# A nanobody at an arginine loop of an EAL domain protein

An arginine sits in a loop of our target, an EAL domain-containing protein from Bacillaceae, and the starting binder lays a stretch of backbone against it. That binder is a 113-residue nanobody. All structures and effects described here come from computational prediction, not measurement, and real binding may differ.

Target sequence: MIPVSIREMIDKRQFEHVYQPLWDLFNWSIFGYESLLRVNGINNVEHLFQKAREEGCLYELDLALLESSIFQFPFLENKGRLLFLNVYPSTILHHEFKPFLERVVERFPYIENRIVFELNETKEEEGIWKDGELKAAIELMRGYGFYIAIDDVGKGASTLQKIIELQPDYVKLDRYFAQGLAANEEKQKMVSLLASYCGRKMVLVLEGIEEEVDLAQAKLLRVPAAQGYLLGKPGKLT

Starting nanobody: DVQLQASGGGSVQAGGSLRLSCVASQNIPIEFPSGWYRQVPGSQRERVALIDSLKILYAGSVEGRFTISRDNAKNSIYLQMNNLKPEDSAVYYCRAEQDGPYWGQGTQVTVSS

Predicted complex (target, then binder):
């Protein structure tokens, strides 16, 4: 049901970006935005990434989206705020990724300390997470002044082991833990434990906050950061 | 508009300690990262430690040995450096983020074997 060739979509730039705010719950301010892909006529962008993998151009799609997001994001109007960019582990291990980073830093020199790369976890890339090459690639990215996030923690194969081994700067906790948080003592205990574990070394980001009572509970549990429709839906930044 | 004054550098033998200080001419907003970079001649500056309202970040090579802190009442950022190694020798620069990056003048740290 997706008739557009992924390579044609890349070549003709037939995609857009929307941005969802991430909130600092200690300071009550927006500290960053997550860039999210939108393609006209497509409701589930996950199909596009799967099609790109099947066509052998996932890397090219990832790079095009990364560069486009960086170009369009209004960094100068959003001083100090971070841009979160989704990327696959296979993309950061690709031999052209380092030249790509060098090109981007040269073209956009003001992005130092402004980019967070969110590592997507999928079944198709599960083996890459066990490879020592990923840790080395992450250190290269940190050498350019970039940060690392691990997404969907607490869902599927994401585990504390990955947090310990990769030591990300941001840990994004799945929306399961936000839903009904105020009424669920077991979720509260786990969220509190994870927030304490992360401390000041890693930033725990609770995804999927939709209700005021759950936000209030997250603040009581000392969760440092959150994202969700209550705090802002994905949208254009003008 | 923000002036940063870095101090506390010096010479020390391996295993020793130093404490760097950075005093800002005005309040540094806590929601923006501030901290320390270092540079060896012929190399690019590298990020050593940053602090903001959410997190403290350390370079892997200094983690466990260096501690960054801030005193907002004194407009100051500190770097406690313990168990110093010869490879820590560099000029250390403090940096603050506000409407752009602001840099201090640097302070030399020399660690002899």
């Amino acid at each position: 049901m997706i008739p557009v060739s992924i390579r044609e979509m890349i070549d003709k730039r037939q995609f857009e970006h929307v941005y969802q705010p991430l909130w600092d719950l200690f300071n009550w301010s927006i500290f960053g935005y997550e860039s999210l892909l939108r393609v006209n006529g497509i409701n589930n962008v996950e199909h596009l990434f799967q099609k790109a993998r099947e066509e052998g151009c996932l890397y090219e799609l990832d790079l095009a989206l990364l560069e486009s997001s960086i170009f369009q994001f209004p960094f100068l109007e959003n001083k100090g705020r971070l841009l979160f960019l989704n990327v696959y582990p296979s993309t950061i291990l690709h031999h052209e990724f380092k030249p790509f980073l060098e090109r981007v830093v040269e073209r956009f020199p003001y992005i130092e300390n402004r980019i967070v790369f969110e590592l997507n976890e999928t079944k198709e890339e599960e083996g890459i997470w066990k490879d020592g090459e990923l840790k080395a690639a992450i250190e290269l990215m940190r050498g350019y002044g970039f940060y690392i996030a691990i997404d969907d923690v607490g869902k599927g194969a994401s585990t504390l082991q990955k947090i310990i081994e990769l030591q990300p700067d941001y840990v994004k906790l799945d929306r399961y833990f936000a839903q009904g948080l105020a009424a669920n003592e077991e979720k509260q205990k786990m969220v509190s434990l994870l927030a304490s574990y992360c401390g000041r070394k890693m930033v725990l980001v609770l995804e999927g906050i939709e209700e005021e009572v759950d936000l209030a509970q997250a603040k009581l549990l000392r969760v440092p950061a959150a994202q969700g429709y209550l705090l802002g839906k994905p949208g254009k930044l003008t | 508009d923000v002036q940063l004054q870095a101090s506390g550098g010096g010479s020390v033998q391996a295993g020793g300690s130093l404490r760097l200080s950075c005093v800002a001419s005005q309040n540094i907003p806590i929601e923006f990262p501030s901290g320390w970079y270092r540079q060896v001649p012929g190399s690019q500056r590298e990020r050593v430690a940053l602090i903001d309202s959410l997190k403290i970040l350390y370079a892997g090579s200094v983690e466990g040995r260096f501690t960054i802190s801030r005193d907002n009442a004194k407009n100051s950022i500190y770097l406690q450096m313990n168990n110093l190694k010869p490879e820590d020798s560099a000029v250390y620069y403090c940096r603050a983020e506000q409407d752009g990056p602001y840099w201090g003048q640097g302070t030399q740290v020399t660690v002899s074997s």

Numbering runs sequentially along each chain, with no antibody scheme. The arginine is target R200, and it meets the binder's CDR2 loop, which also touches target D24, F31, Y147, Y170, V203 and P224. The binder's framework reaches target N113 and K201, while CDR1 and CDR3 lie against target K79. Each round makes one mutation in the best design so far and is judged against that design.

## CDR2 and the target's strands

Problem 1: Binder L54 rests against target D24, F31, V203 and P224, and makes a backbone hydrogen bond to R200. Does L54→E strengthen predicted binding?

Solution: No, predicted binding gets far weaker, and the variant has no reliable placement on the target. A likely reason is that glutamate brings a charge into a mostly greasy pocket, beside the already acidic target D24.

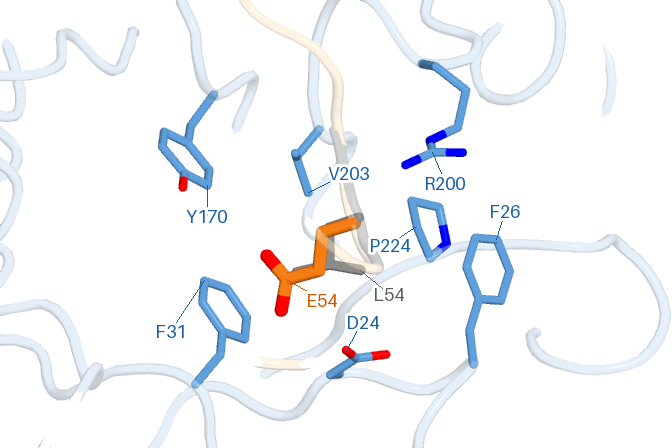
L54→E laid onto the earlier design's pose, with the old side chain gray, the new one orange and target residues, including D24, F31 and V203, blue. Throughout, dashed lines are the polar contacts of just the one model drawn; only those that persist from model to model count as bonds in the text.

Problem 2: Binder L57 leans on target Y147. Is the L57→I variant likely to gain or lose affinity?

Solution: Likely neither; predicted affinity holds, and L57 stays. Isoleucine still meets target Y147, and binder K55 gains a hydrogen bond to target Y170. The Y147 ring seems content with either hydrocarbon shape.

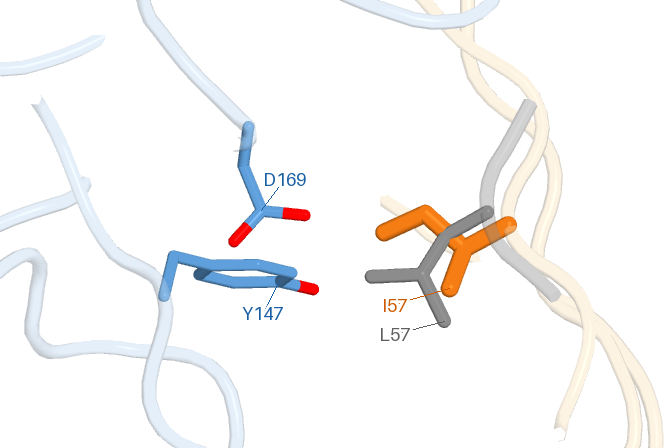
L57→I beside target Y147 and D169.

Problem 3: Back to binder L54, nestled among target D24, F31, V203 and P224. Is the L54→V variant going to bind worse?

Solution: Yes, it is predicted to bind far worse, and no convincing complex emerges. Valine is hydrophobic but a carbon shorter, so it may fail to reach the pocket walls.

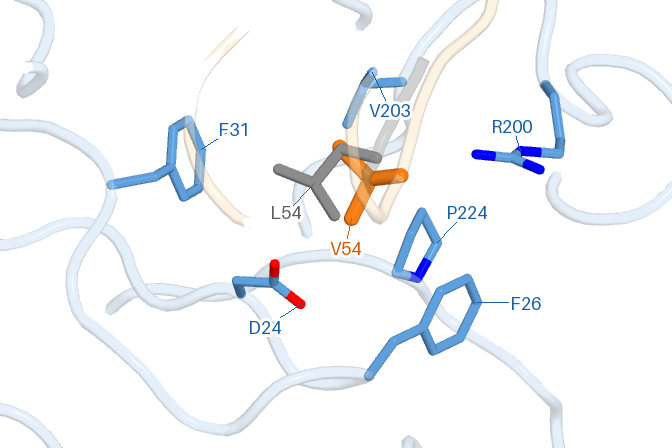
L54→V among target F26, F31, V203 and P224.

## CDR3 at the target's K79

Problem 4: Binder D99 lies against target K79. Suppose we introduce D99→E: what happens to binding?

Solution: Predicted binding stays put, so D99 remains. E99 makes a backbone hydrogen bond to target K79, a contact that probably has little use for a longer side chain.

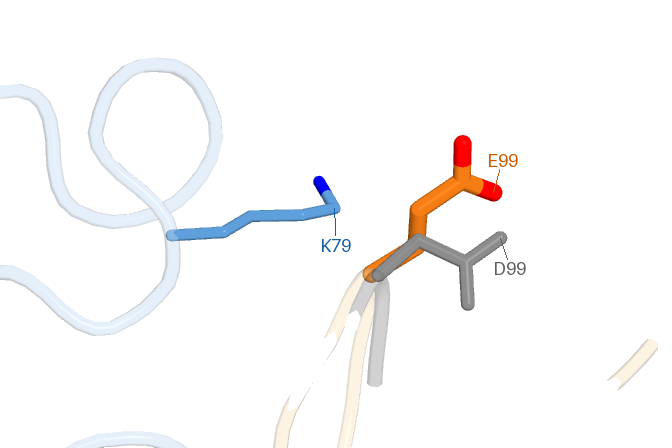
D99→E next to target K79.

## CDR2 near the target's Y170 and D24

Problem 5: Binder K55 stretches along target Y170 and V203. Can I order K55→E without worrying about losing binding?

Solution: No, predicted binding drops sharply, leaving no trustworthy pose. Lysine probably uses its hydrocarbon stem against these residues. Glutamate shortens that stem and may also put a negative charge near target D169.

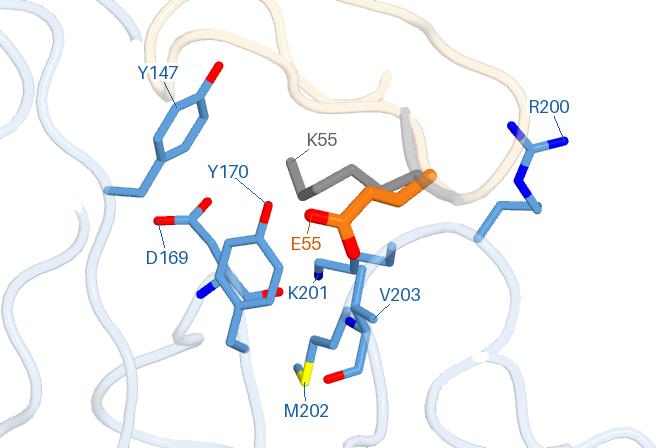
K55→E laid onto the earlier design's pose, with target Y147, D169, Y170 and V203.

Problem 6: K55→W replaces the same binder lysine, lying on target Y170 and V203, with an aromatic residue. Would this variant lose its grip?

Solution: Yes, its modelled grip loosens greatly, and it finds no dependable docking position. Tryptophan offers plenty of nonpolar surface, but its rigid double ring is probably too bulky here.

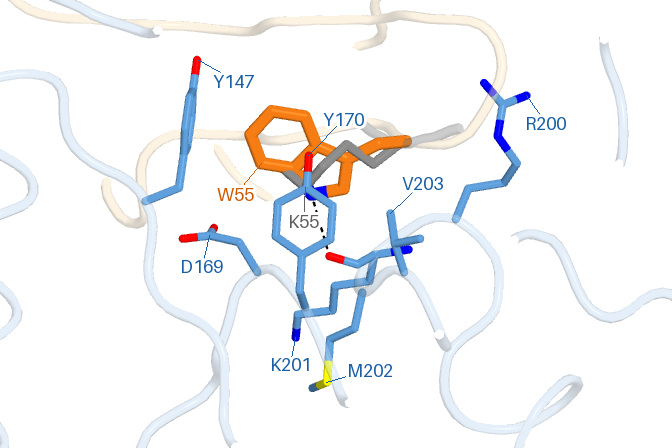
K55→W near target Y147, Y170 and V203.

Problem 7: Binder S53 forms a hydrogen bond with target D24. Does S53→D strengthen predicted binding?

Solution: Yes, predicted binding strengthens, and this becomes the best design so far. D53 now sits close to the like-charged target D24, and binder F32 loses its contact with target K79. Both changes would ordinarily look unfavorable, so the contacts do not explain the gain.

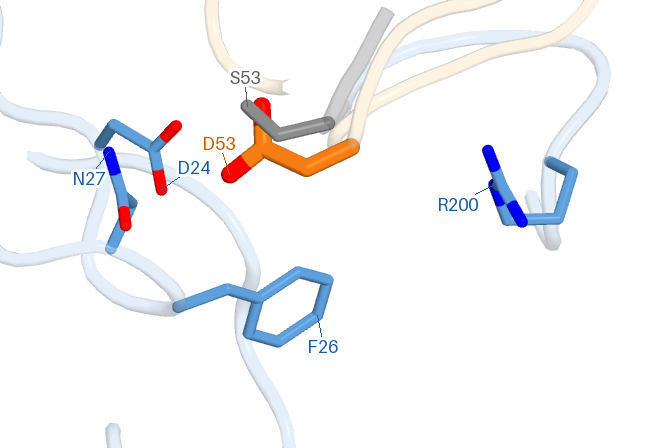
S53→D with target D24, F26, N27 and R200.

## The rim at the target's K79 and R200

Problem 8: In the design carrying D53, binder D99 makes a backbone hydrogen bond to target K79. Is D99→E likely to gain or lose affinity in this setting?

Solution: Likely neither; computed affinity is about the same, and D99 stays. Glutamate keeps the same bond, as one might expect when the backbone does the work.

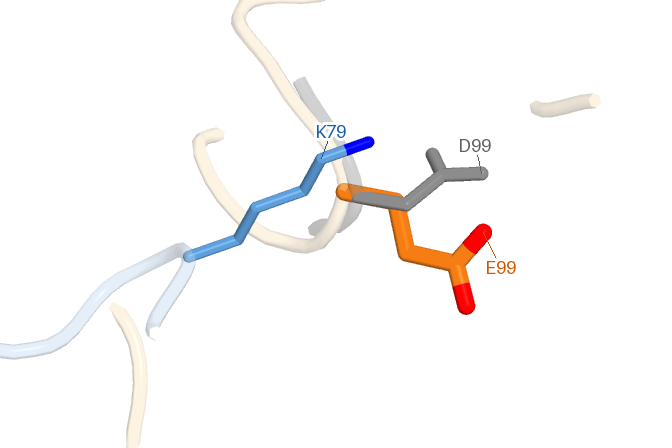
D99→E beside target K79.

Problem 9: Binder I51 only grazes target R200. Is the I51→L variant going to bind worse?

Solution: No, it is predicted to bind about equally, and I51 is retained. Leucine also just brushes R200, while binder R47 gains contact with target Y147. Such a marginal contact probably cannot distinguish two similar side chains.

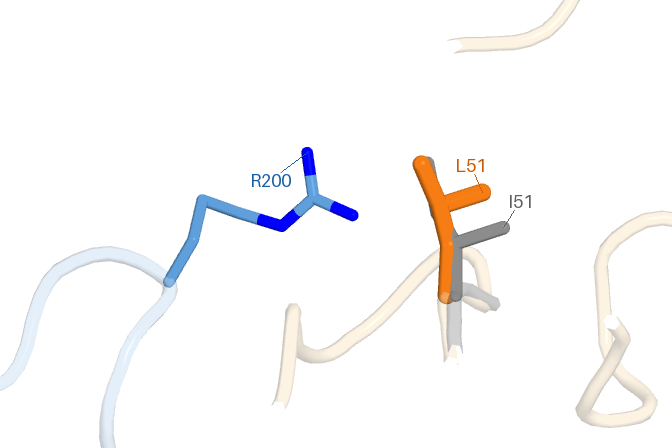
I51→L near target R200.

## Along CDR2, from position 51 to 56

Problem 10: Binder L54 now touches target F26 as well as D24, F31, V203 and P224, and keeps its backbone bond to R200. What happens to binding with L54→I?

Solution: Modelled binding stays level, so L54 remains. Isoleucine keeps target F26, F31, V203 and P224 but gives up D24 and the R200 bond. Elsewhere, binder K55 slips off target Y147 and Y170, and binder R47 trades target N113 for F146 and Y147 while nearing the like-charged R142. Preserving leucine's nonpolar volume appears to be enough, despite the reshuffle.

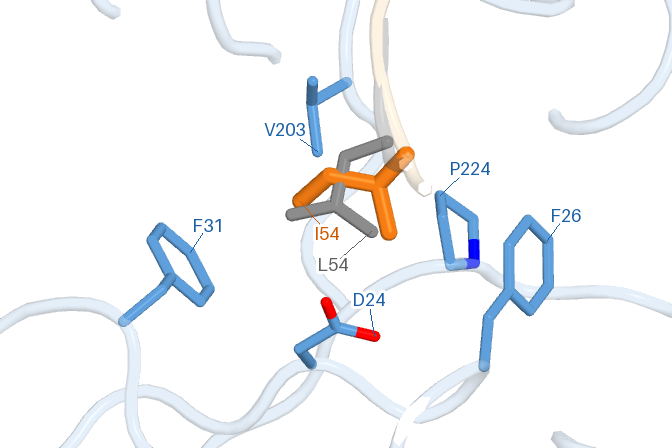
L54→I among target D24, F26, F31, V203 and P224.

Problem 11: Binder I51 has only glancing contact with target R200. Can I order I51→P without worrying about losing binding?

Solution: No, binding is expected to fall steeply, and no credible complex forms. Proline restricts the backbone and removes its amide hydrogen, which may distort the start of CDR2. A residue can matter to the binder's shape while hardly meeting the target.

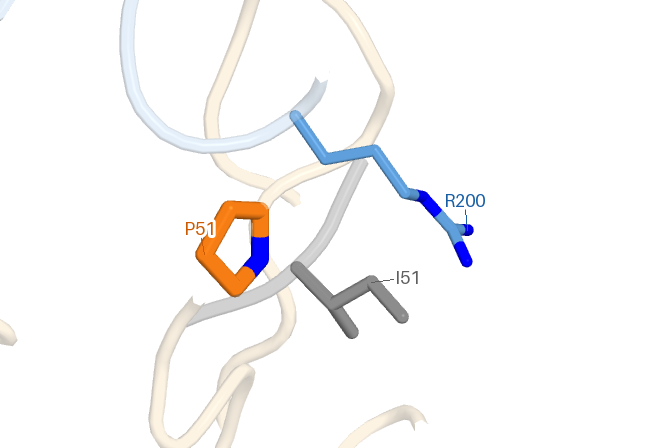
I51→P near target R200.

Problem 12: Binder K55 now lies across target Y147, Y170 and V203. If the K55→Q variant were made, would it lose its grip?

Solution: Yes, its predicted grip loosens greatly. Glutamine forms hydrogen bonds to the backbone of target D169 and K201 and still touches V203, but it leaves both tyrosines. A salt bridge from binder R95 to target E112 also disappears. The new polar bonds seem a poor exchange for packing against aromatic rings.

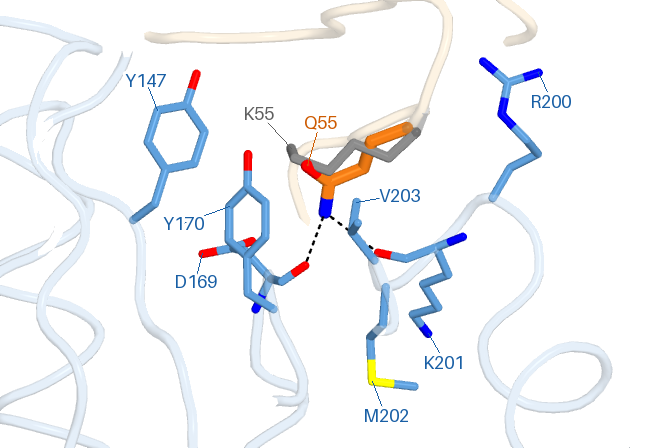
K55→Q with target Y147, D169, Y170, K201 and V203.

Problem 13: Binder L54 fills the space between target D24, F26, F31, V203 and P224. Does L54→M strengthen predicted binding?

Solution: No, predicted binding stays about the same, and leucine is kept. Methionine holds those contacts except F26 and lacks the backbone bond to target R200, while binder E31 comes to rest on target N27. Its flexible, nonpolar chain probably fills the pocket adequately.

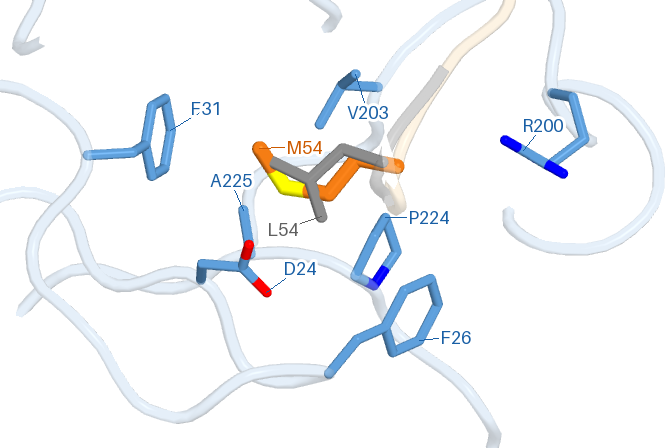
L54→M among target D24, F26, F31, V203 and P224.

Problem 14: Binder I56 presses against target R200, and their backbones share a hydrogen bond. Assess whether I56→W is likely to gain or lose affinity.

Solution: It is predicted to lose affinity. Tryptophan keeps both interactions with R200. Binder F32 regains target K79 and binder Y37 bonds to target E112, but binder R95 loses its salt bridge to E112. The large ring may shift how the nanobody sits, though these mixed changes give no clear cause.

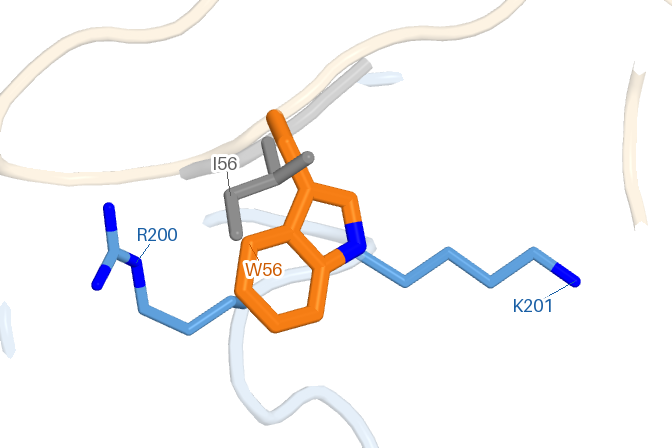
I56→W beside target R200 and K201.

## The CDR3 edge

Problem 15: Binder G100 has no consistent contact with the target. Is the G100→D variant going to bind worse?

Solution: No, computed binding is about equal, and G100 stays. The aspartate touches target K79 and forms a salt bridge with it, while the bridge from binder R95 to target E112 is lost. One charge pair may simply offset the other.

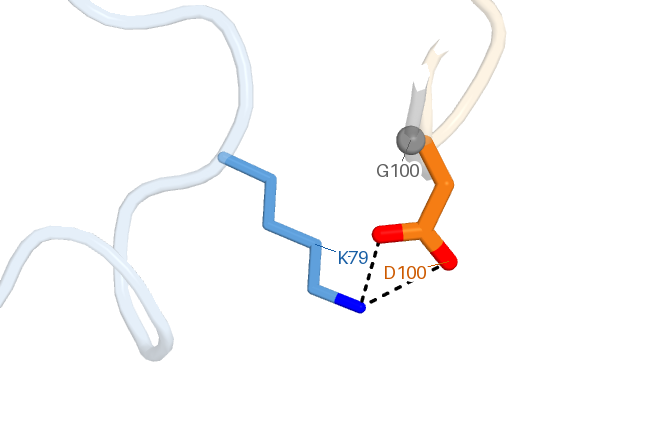
G100→D next to target K79.

## Around the target's V203

Problem 16: Binder L54 contacts target D24, F26, F31, V203 and P224 and bonds to R200. What happens to binding if L54→V is introduced with binder D53 next door?

Solution: Predicted binding decreases drastically, again without a reliable pose. The changed neighbor does not rescue valine, which supports the idea that it is too small for this pocket.

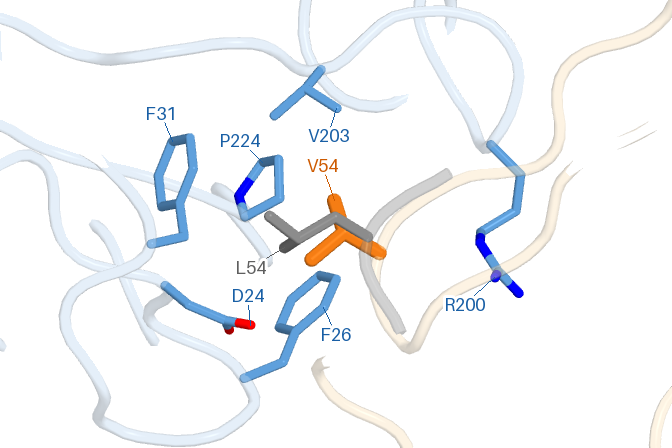
L54→V laid onto the earlier design's pose, with target F26, F31, V203 and P224.

Problem 17: Binder K55 rests on target Y147, Y170 and V203. Can I order K55→L without worrying about losing binding?

Solution: Yes, binding is predicted to improve, making this the best design so far. Leucine keeps all of those contacts. Binder Y37 gains packing and a hydrogen bond with target E112, and binder R47 bonds to the backbone of target F146, while binder E31 loses a hydrogen bond to target N27. Leucine plausibly supplies what lysine's stem did, without a charged tip that needs water.

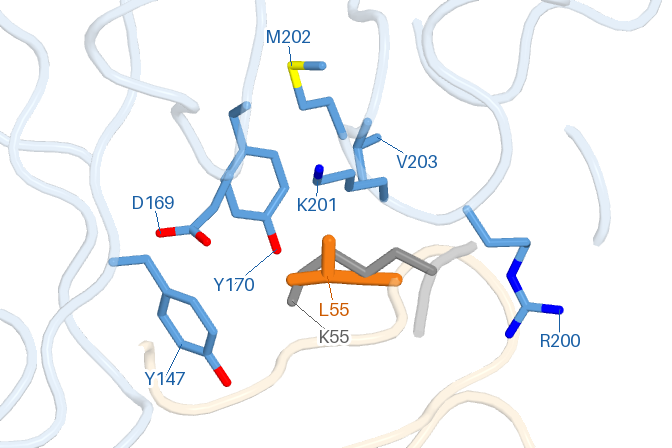
K55→L with target Y147, Y170 and V203.

## The whole interface

The best design overall carries S53→D and K55→L. It is predicted to bind better than the starting nanobody, and its interface is modelled with confidence.

Final nanobody: DVQLQASGGGSVQAGGSLRLSCVASQNIPIEFPSGWYRQVPGSQRERVALIDDLLILYAGSVEGRFTISRDNAKNSIYLQMNNLKPEDSAVYYCRAEQDGPYWGQGTQVTVSS

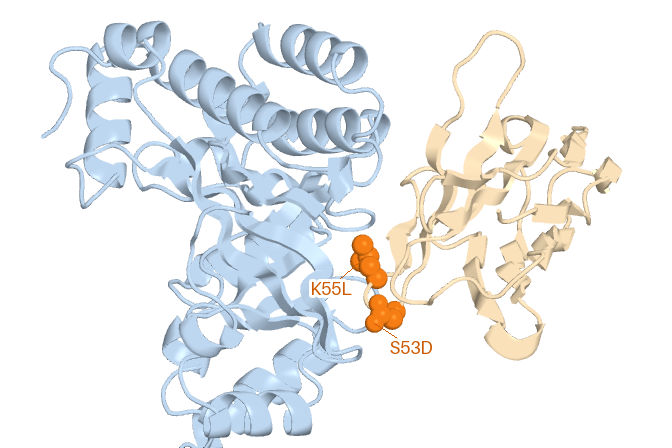
The final complex, with the target pale blue, the binder pale orange and the side chains changed by S53→D and K55→L as orange spheres.

## What this target wants from a binder

The predictions favor two adjacent, medium-sized nonpolar side chains in CDR2. Binder position 54 fills the pocket lined by target F26, F31, V203 and P224, where leucine, isoleucine and methionine fare alike. Position 55 covers target Y147, Y170 and V203, where leucine does best of the residues tried, followed by lysine. Aspartate is favored over serine at position 53, for reasons the contacts leave open.

Around this core, the backbone of binder positions 52, 54 and 56 holds target R200, and either leucine or isoleucine at 57 covers target Y147. Binder F32, Y37, R47, E63 and R95 add further contacts, but their importance is untested. Lengthening the acid at binder position 99 or adding one at 100 brings no predicted benefit.

The predictions argue against valine or glutamate at binder position 54, against glutamate, glutamine or tryptophan at 55, and against tryptophan at 56 or proline at 51. At this site, they favor a well-sized hydrophobic fit over extra hydrogen bonds or sheer bulk.